A nanobody against Cas2 from a Leptospiraceae bacterium

A tryptophan on one helix is the landmark of this site on Cas2, a CRISPR-associated endoribonuclease. Charged residues flank it, and the helix runs on into an acidic loop and then a strand. The structures here are all models, so every effect on binding is a prediction rather than a measurement.

Target: MKNLWIISYDISNPKRLRKVAKFLEGYGTRIQESVFKVYVNDRDIEKIKWELTKKIEEIDSIFYFRFCNSCAERIQNQNPKLFQFDKDLTFRIF

Starting nanobody: QVQLQESGGGLVQAGGSLRLSCAASGYTISGFIMGWYRQAPGKEREFVAAISSAGVTFYADSVKGRFTISRDNAKNTVYLQMNSLKPEDTAVYYCAAIGVEGRRRYYWGQGTQVTVSS

Predicted complex (target, then binder):
Amino acid sequence: MKNLWIISYDISNPKRLRKVAKFLEGYGTRIQESVFKVYVNDRDIEKIKWELTKKIEEIDSIFYFRFCNSCAERIQNQNPKLFQFDKDLTFRIF
Amino acid sequence: QVQLQESGGGLVQAGGSLRLSCAASGYTISGFIMGWYRQAPGKEREFVAAISSAGVTFYADSVKGRFTISRDNAKNTVYLQMNSLKPEDTAVYYCAAIGVEGRRRYYWGQGTQVTVSS
């Protein structure tokens, strides 16, 4: 079963920042400068966590937020009339 | 503080087996990736095996098929079953707890010696 995960990071080194972003693009979509959404099962999120531990240093920070699917449907966009999450677009629900 | 205590090391002949244990105290391991690393004399510490909080396992290529990592969160303990041991497996084996949320942090045990004779 897949769930929405929001991955938020604070990485000071530009090279590490680029490597993390490129890795996450393989799983999901950037929604803010250092925030990705991924829609993955439990095995894949554990693999993401493991791979990210190898790409960052102790000074870097990552948080992982899991949403149940009904909770993910209730996430609000500050400007909902101008933005719609369409299932046919690469920018997925938030 | 997380304190990790390894046990089960020793001297074994090539082809033999050993089971390492790592008991944690002062904190629960349920939220950590748990791992085994090893260091041979004159070499850098290297990754051996890891197991996520959800039970997903990862292995170094050199030990795949021979070593099995497992965890028992109720006993706050992680295990490394080592089969078909080779002289190149000789090292000090270290248990690690890896915090993955917030700042990445490693907590290390004291190490246990494994010596594989030919």
């Amino acid at each position: 079963m897949k769930n929405l995960w929001i991955i938020s990071y604070d990485i000071s080194n530009p090279k590490r920042l680029r490597k993390v972003a490129k890795f996450l693009e393989g799983y999901g979509t950037r929604i803010q400068e250092s925030v990705f959404k991924v829609y993955v099962n439990d095995r894949d999120i554990e693999k993401i966590k493991w791979e990210l531990t190898k790409k960052i240093e102790e000074i870097d920070s990552i948080f992982y937020f899991r949403f149940c699917n009904s909770c993910a449907e209730r996430i609000q966009n500050q400007n909902p009339k101008l933005f719609q999450f369409d299932k046919d677009l690469t920018f997925r629900i938030f | 503080q997380v304190q990790l205590q390894e046990s089960g090391g020793g001297l074994v002949q090539a082809g033999g087996s050993l089971r390492l244990s790592c008991a944690a105290s002062g904190y629960t391991i349920s939220g950590f990736i748990m791992g085994w690393y090893r260091q041979a004399p004159g070499k850098e510490r290297e990754f051996v095996a890891a197991i996520s909080s959800a039970g997903v396992t990862f292995y170094a290529d050199s030990v795949k098929g021979r070593f099995t990592i497992s965890r028992d969160n109720a006993k706050n303990t992680v295990y490394l079953q080592m089969n078909s041991l080779k002289p190149e497996d000789t090292a000090v084996y270290y248990c690690a707890a890896i915090g993955v949320e917030g700042r990445r942090r490693y907590y290390w045990g004291q190490g246990t010696q494994v010596t594989v004779s030919s």

Numbering is sequential along each chain, not by an antibody scheme. In the starting model, the target's Trp50 is surrounded by the binder's Ile33, Phe47, Ala50 and Phe58. CDR2 lies against the target's Arg43, Glu46 and Lys47, while CDR3 reaches from the target's Thr53 along the loop to the strand. Each candidate is one binder mutation, made on the best design so far, the incumbent, and compared with it.

1. G102L replaces a CDR3 glycine whose backbone hydrogen-bonds to that of the target's Ile62. The candidate comes out far behind in the prediction and is dropped. It has no reliable pose to inspect, but such a close approach to the strand may leave no room for leucine, or may need a backbone shape that glycine adopts more easily.

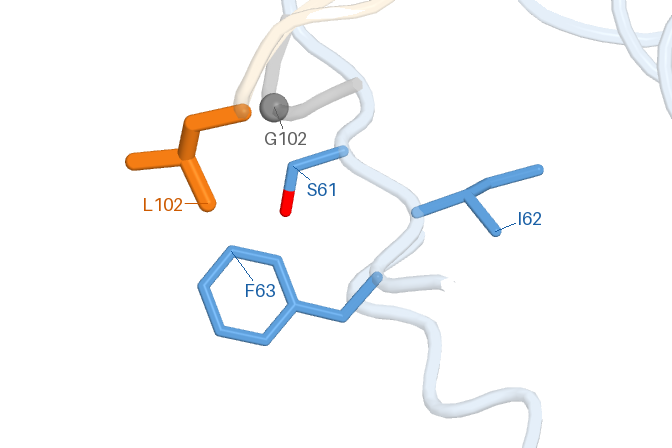
G102L beside the target's Ser61, Ile62 and Phe63, with the old side chain gray, the new one orange and target residues blue. Each close-up shows one of several predicted models, with close polar atoms joined by dashes; the text goes by what most predictions agree on, which may be fewer bonds.

2. R104G removes a CDR3 arginine that lies against the target's Thr53, Ile56 and Glu57 and hydrogen-bonds to the backbone of the first two. Predicted affinity decreases, and the starting design stays. Glycine only grazes the loop, and the binder's Val100 loses the target's Thr53, although the binder's Arg105 gains packing on the loop's Glu58. The end of the helix probably needs a substantial side chain to cover it.

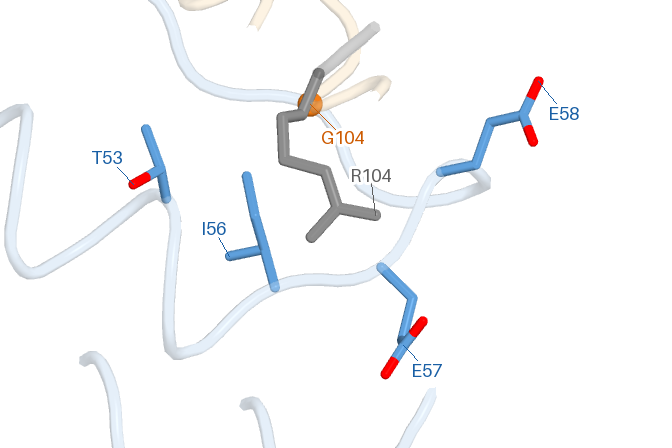
R104G near the target's Thr53, Ile56, Glu57 and Glu58.

3. F58N changes a CDR2 phenylalanine that rests on the target's Lys47 and Trp50. This candidate is far inferior by the score and is set aside. The model cannot place it with confidence. A small polar amide is presumably a poor substitute for a ring that covers both an indole and the hydrocarbon stem of a lysine.

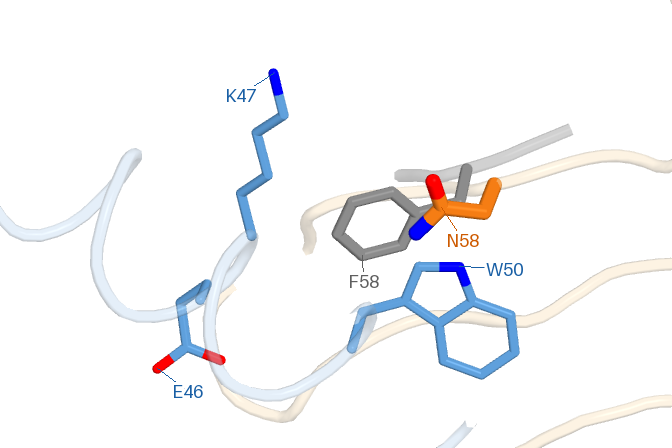
F58N with the target's Glu46, Lys47 and Trp50.

4. I33F alters a CDR1 isoleucine whose one partner is the target's Trp50. The mutation is expected to enhance affinity, and it enters the incumbent. The ring keeps that partner and also reaches the target's Glu46 and Lys49. CDR3 gains too: Ile98 meets the target's Trp50, Val100 leans on its Lys49, and Glu101 forms a salt bridge with the same lysine. A broader, flat side chain seems to fill the space against the helix and help seat CDR3.

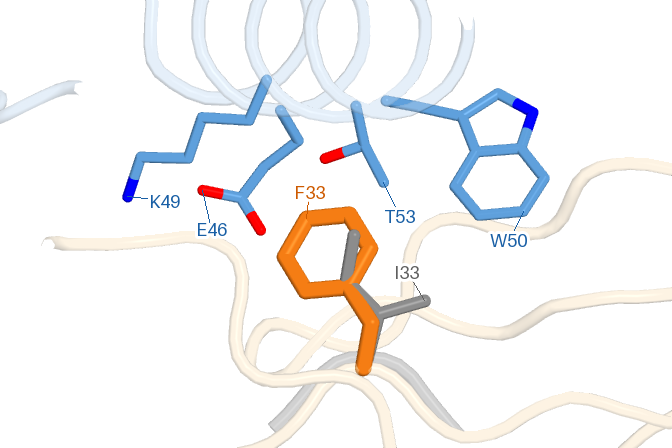
I33F facing the target's Glu46, Lys49, Trp50 and Thr53.

5. F33E puts a carboxylate where the phenyl ring touches the target's Glu46, Lys49 and Trp50. Predicted affinity decreases sharply, so Phe33 stays. No dependable pose emerges. Although glutamate could in principle pair with the lysine, the cost of burying a charge beside the tryptophan, near another glutamate, probably outweighs that.

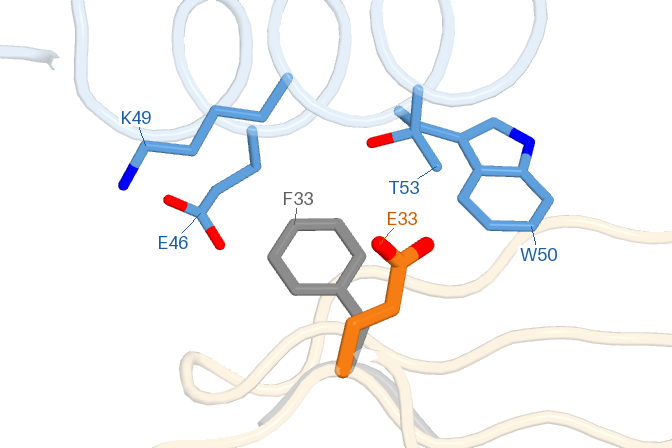
F33E laid onto the earlier design's pose, with the target's Glu46, Lys49, Trp50 and Thr53.

6. R103Q exchanges a CDR3 arginine that hydrogen-bonds to the backbone of the target's Glu58. The candidate falls far behind in the prediction and is not kept. Glutamine barely reaches the target from Glu58 to Ser61. Farther off, the binder's Phe33 loses the target's Glu46, and its Val100 loses the target's Lys49. The interface may be loosening more widely, but the contacts do not explain so large a drop.

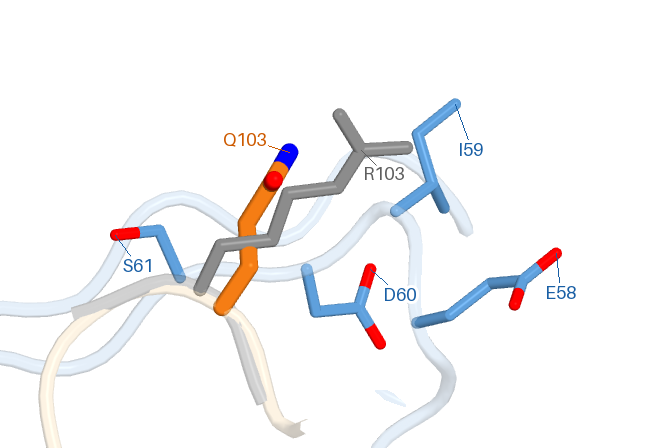
R103Q alongside the target's Glu58, Ile59, Asp60 and Ser61.

7. G99R adds a side chain at a CDR3 position that has no steady contact with the target. The candidate is superior by the score and becomes the incumbent. Arg99 makes no steady contact either, and the one gain is the binder's Tyr106 settling against the target's Thr53. The benefit may be indirect, since replacing a glycine can restrict a loop's conformations, but the contacts leave the cause open.

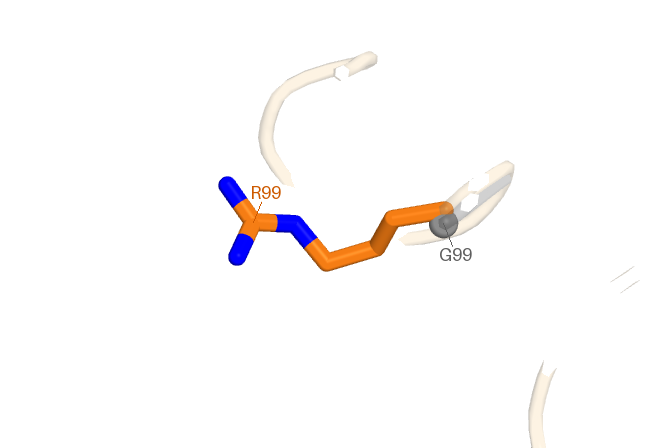
G99R, with no target residue close enough to be drawn.

8. S52P replaces a CDR2 serine that both touches and hydrogen-bonds to the target's Glu46. This is expected to reduce affinity greatly, and the serine is retained. Proline still touches the glutamate but offers no hydrogen bond, and the binder's Tyr106 leaves the target's Thr53. Its rigid ring probably keeps CDR2 from finding another way to engage the carboxylate.

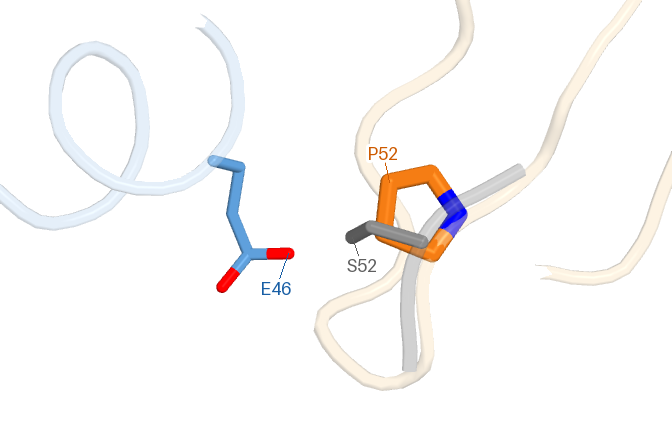
S52P next to the target's Glu46.

9. F33R swaps the CDR1 ring, which in the incumbent rests on the target's Lys49 and Trp50, for arginine. The candidate is far inferior by the score and is discarded. As with glutamate, the model finds no convincing pose. With both charges faring badly, the position appears to need a nonpolar group, and the nearby lysine may also repel arginine.

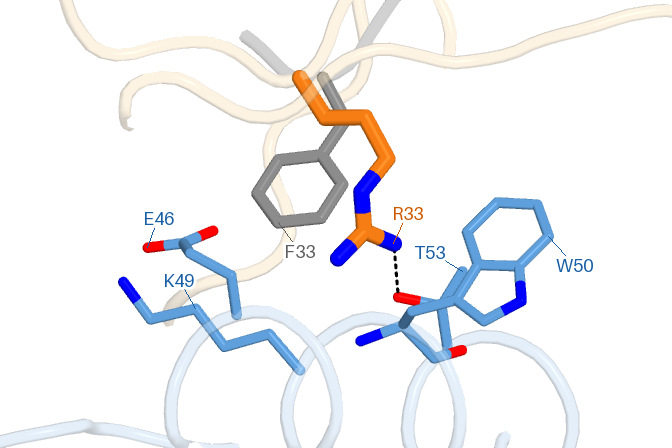
F33R with the target's Glu46, Lys49, Trp50 and Thr53.

10. F33W enlarges the same ring against the target's Lys49 and Trp50. The prediction puts it far behind, and the incumbent stands. The indole touches both residues and the target's Glu46 as well, but CDR2 gives ground: Ser52 and Ala54 no longer pack against that glutamate, and Val56 loses the target's Arg43. Tryptophan is probably too large here and wedges the neighboring loop off the helix.

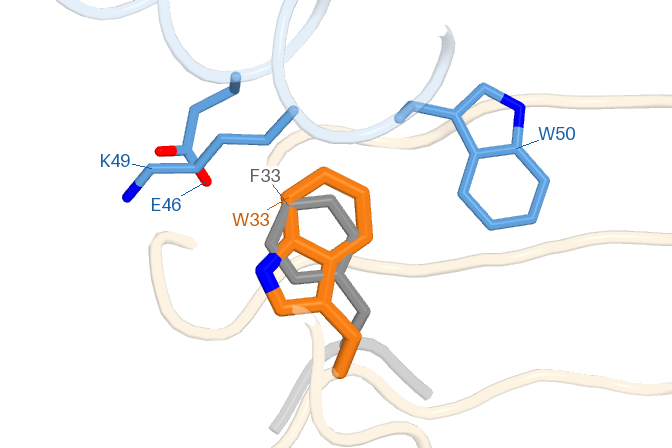
F33W against the target's Glu46, Lys49 and Trp50.

11. R103Y puts a phenol in place of the arginine that bonds to the backbone of the target's Glu58. Predicted affinity is essentially unchanged, so Arg103 remains. Tyrosine lies on the target's Ile59, Asp60 and Ser61, the binder's Arg105 takes over the backbone bond, and its Tyr106 loses the target's Thr53. The gains seem to offset the losses, and a positive charge is apparently not required here.

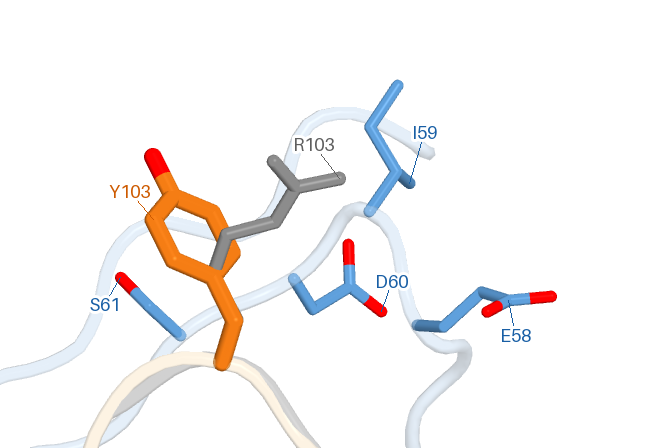
R103Y beside the target's Glu58, Ile59, Asp60 and Ser61.

12. F33I returns the position facing the target's Lys49 and Trp50 to its original residue, now with Arg99 present. The candidate comes out behind in the prediction, and Phe33 is kept. Isoleucine reaches only the tryptophan. This supports the idea that the phenyl ring is the fitting size, long enough to cover the lysine without crowding CDR2.

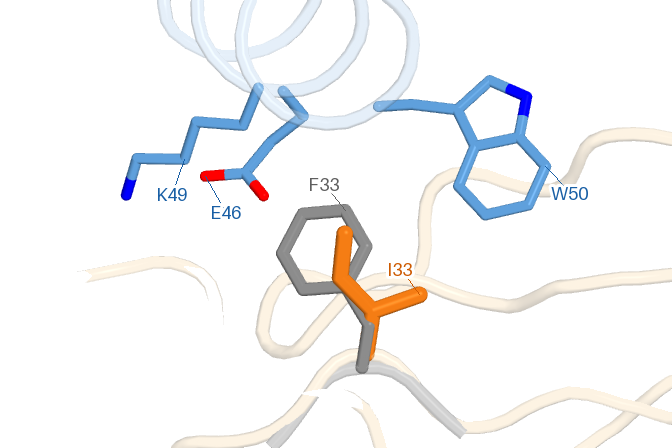
F33I near the target's Glu46, Lys49 and Trp50.

13. S52G removes the hydroxyl that bonds to the target's Glu46. The two designs are about level by the score, and the incumbent holds. Glycine hardly touches the glutamate, but the binder's Ser53 side chain and the backbone of its Ser53 and Ala54 now bond to it. Elsewhere, the binder's Arg104 loses a salt bridge that it makes with the target's Glu57 in the incumbent, and its Tyr106 leaves the target's Thr53. Unlike proline, glycine seems to let CDR2 supply replacement donors.

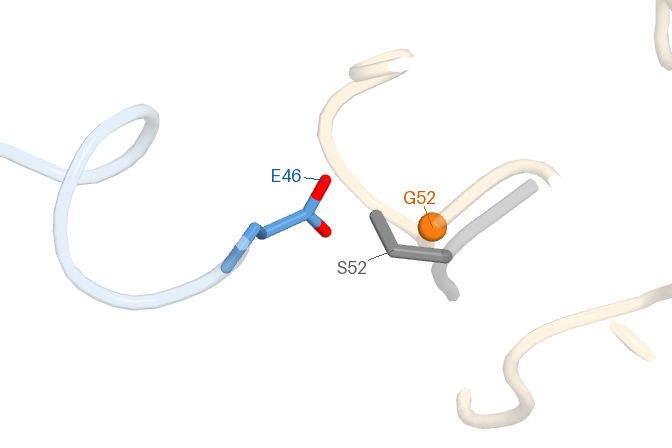
S52G next to the target's Glu46.

14. R104K changes the arginine that covers the target's Thr53, Ile56 and Glu57, with backbone hydrogen bonds to the first two and a salt bridge to the third. Predicted affinity barely moves, and the mutation is not adopted. Lysine loses the salt bridge but keeps the rest, adds the target's Glu58, and pairs its backbone with that of the target's Asp60. The backbone of the binder's Tyr106 also bonds to that Glu58. A long side chain appears to serve without the ion pair.

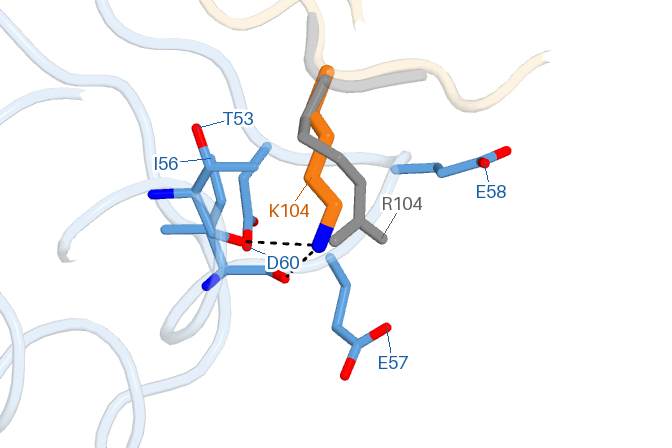
R104K among the target's Thr53, Ile56, Glu57, Glu58 and Asp60.

15. R103K substitutes lysine for the arginine bonded to the backbone of the target's Glu58. The prediction is close to a tie, so Arg103 stays. Lysine only brushes the target from Glu58 to Ser61, and the binder's Tyr106 loses the target's Thr53. Glutamine makes similarly faint contact yet fares far worse, so the lost hydrogen bond alone cannot explain that result. Charge might compensate in lysine, and packing in tyrosine.

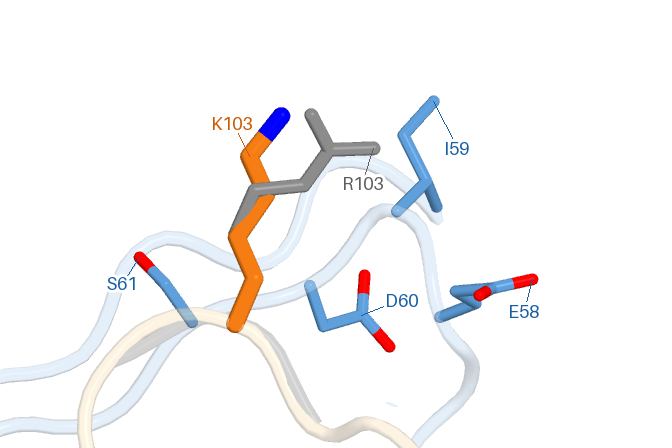
R103K alongside the target's Glu58, Ile59, Asp60 and Ser61.

16. R104F places a phenyl ring where arginine packs and bonds against the target's Thr53, Ile56 and Glu57. Predicted affinity increases, making this the new incumbent. The side-chain hydrogen bonds and salt bridge are gone, but the ring covers all three residues and the target's Glu58. As with lysine, backbone bonds form from position 104 to the target's Asp60 and from the binder's Tyr106 to its Glu58. The binder's Val100 and Tyr106 lose the target's Lys49 and Thr53, respectively. Since lysine makes the same new bonds without a gain, nonpolar packing is the likelier advantage.

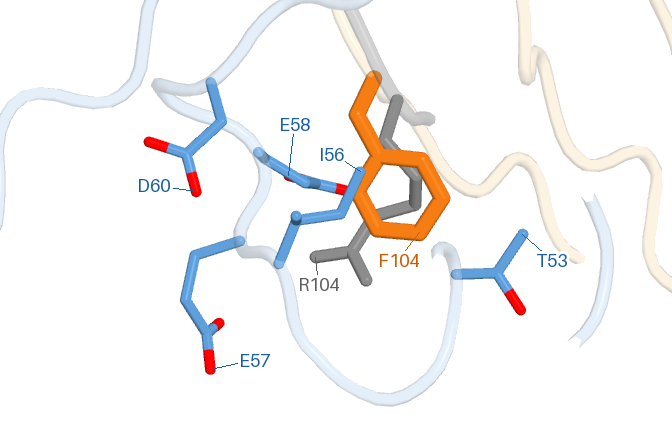
R104F among the target's Thr53, Ile56, Glu57, Glu58 and Asp60.

17. F104Y adds a hydroxyl to the ring lying on the target's Thr53, Ile56, Glu57 and Glu58. The mutation is expected to reduce affinity and is not carried forward. Tyrosine keeps all those contacts and the backbone bond to the target's Asp60, and adds a hydrogen bond to the backbone of its Thr53. The binder's Val100 even regains the target's Lys49. The contacts do not account for the decline, though the hydroxyl may cost more to desolvate than its bond repays.

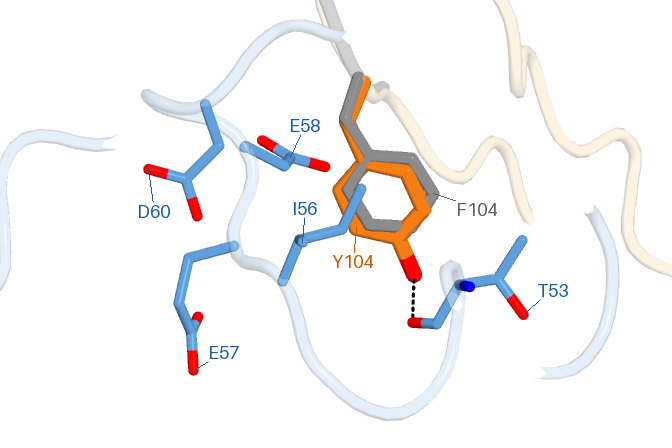
F104Y with the target's Thr53, Ile56, Glu57, Glu58 and Asp60.

18. F104L trades the ring on the target's Thr53, Ile56, Glu57 and Glu58 for a branched aliphatic group. The candidate is roughly equal by the score, and Phe104 remains. Leucine misses the threonine but keeps the other three and the backbone bond to the target's Asp60. The binder's Val100 and Tyr106 pick up the target's Lys49 and Glu58, respectively. Hydrophobic bulk thus seems to matter more than aromaticity.

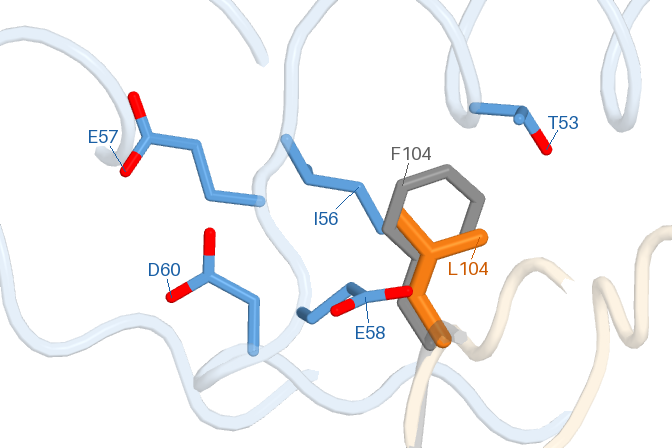
F104L against the target's Thr53, Ile56, Glu57, Glu58 and Asp60.

The best design carries I33F, G99R and R104F. It comes out far ahead of the start in the prediction, and its interface is modeled with confidence.

Final nanobody: QVQLQESGGGLVQAGGSLRLSCAASGYTISGFFMGWYRQAPGKEREFVAAISSAGVTFYADSVKGRFTISRDNAKNTVYLQMNSLKPEDTAVYYCAAIRVEGRFRYYWGQGTQVTVSS

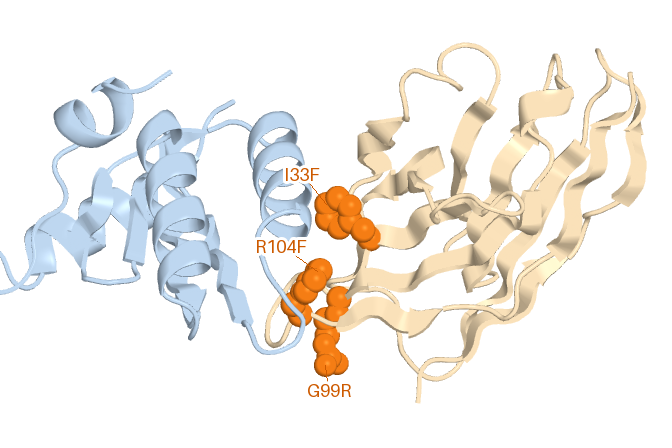
The whole final complex, with the target pale blue, the binder pale orange and the side chains that differ from the start as orange spheres.

On this target, the predictions favor a nonpolar surround for Trp50, supplied by the binder's Phe33, Phe47, Ala50, Phe58 and Ile98. Position 33 does best with phenylalanine: isoleucine covers less, while tryptophan and either charge are strongly disfavored, as is asparagine at 58. At the edge of this patch, the binder's Glu101 pairs with the target's Lys49. The target's Glu46 appears to want hydrogen-bond donors from CDR2, which serine or glycine at 52 allows and proline does not.

Along the target's loop and strand, the models favor backbone hydrogen bonds from CDR3, with glycine rather than leucine at 102. Position 104 prefers phenylalanine or leucine, despite the acidic surroundings, and glycine and tyrosine are best avoided there. Position 103 accepts arginine, lysine or tyrosine, but not glutamine. Arginine is favored over glycine at 99, although it makes no steady contact with the target.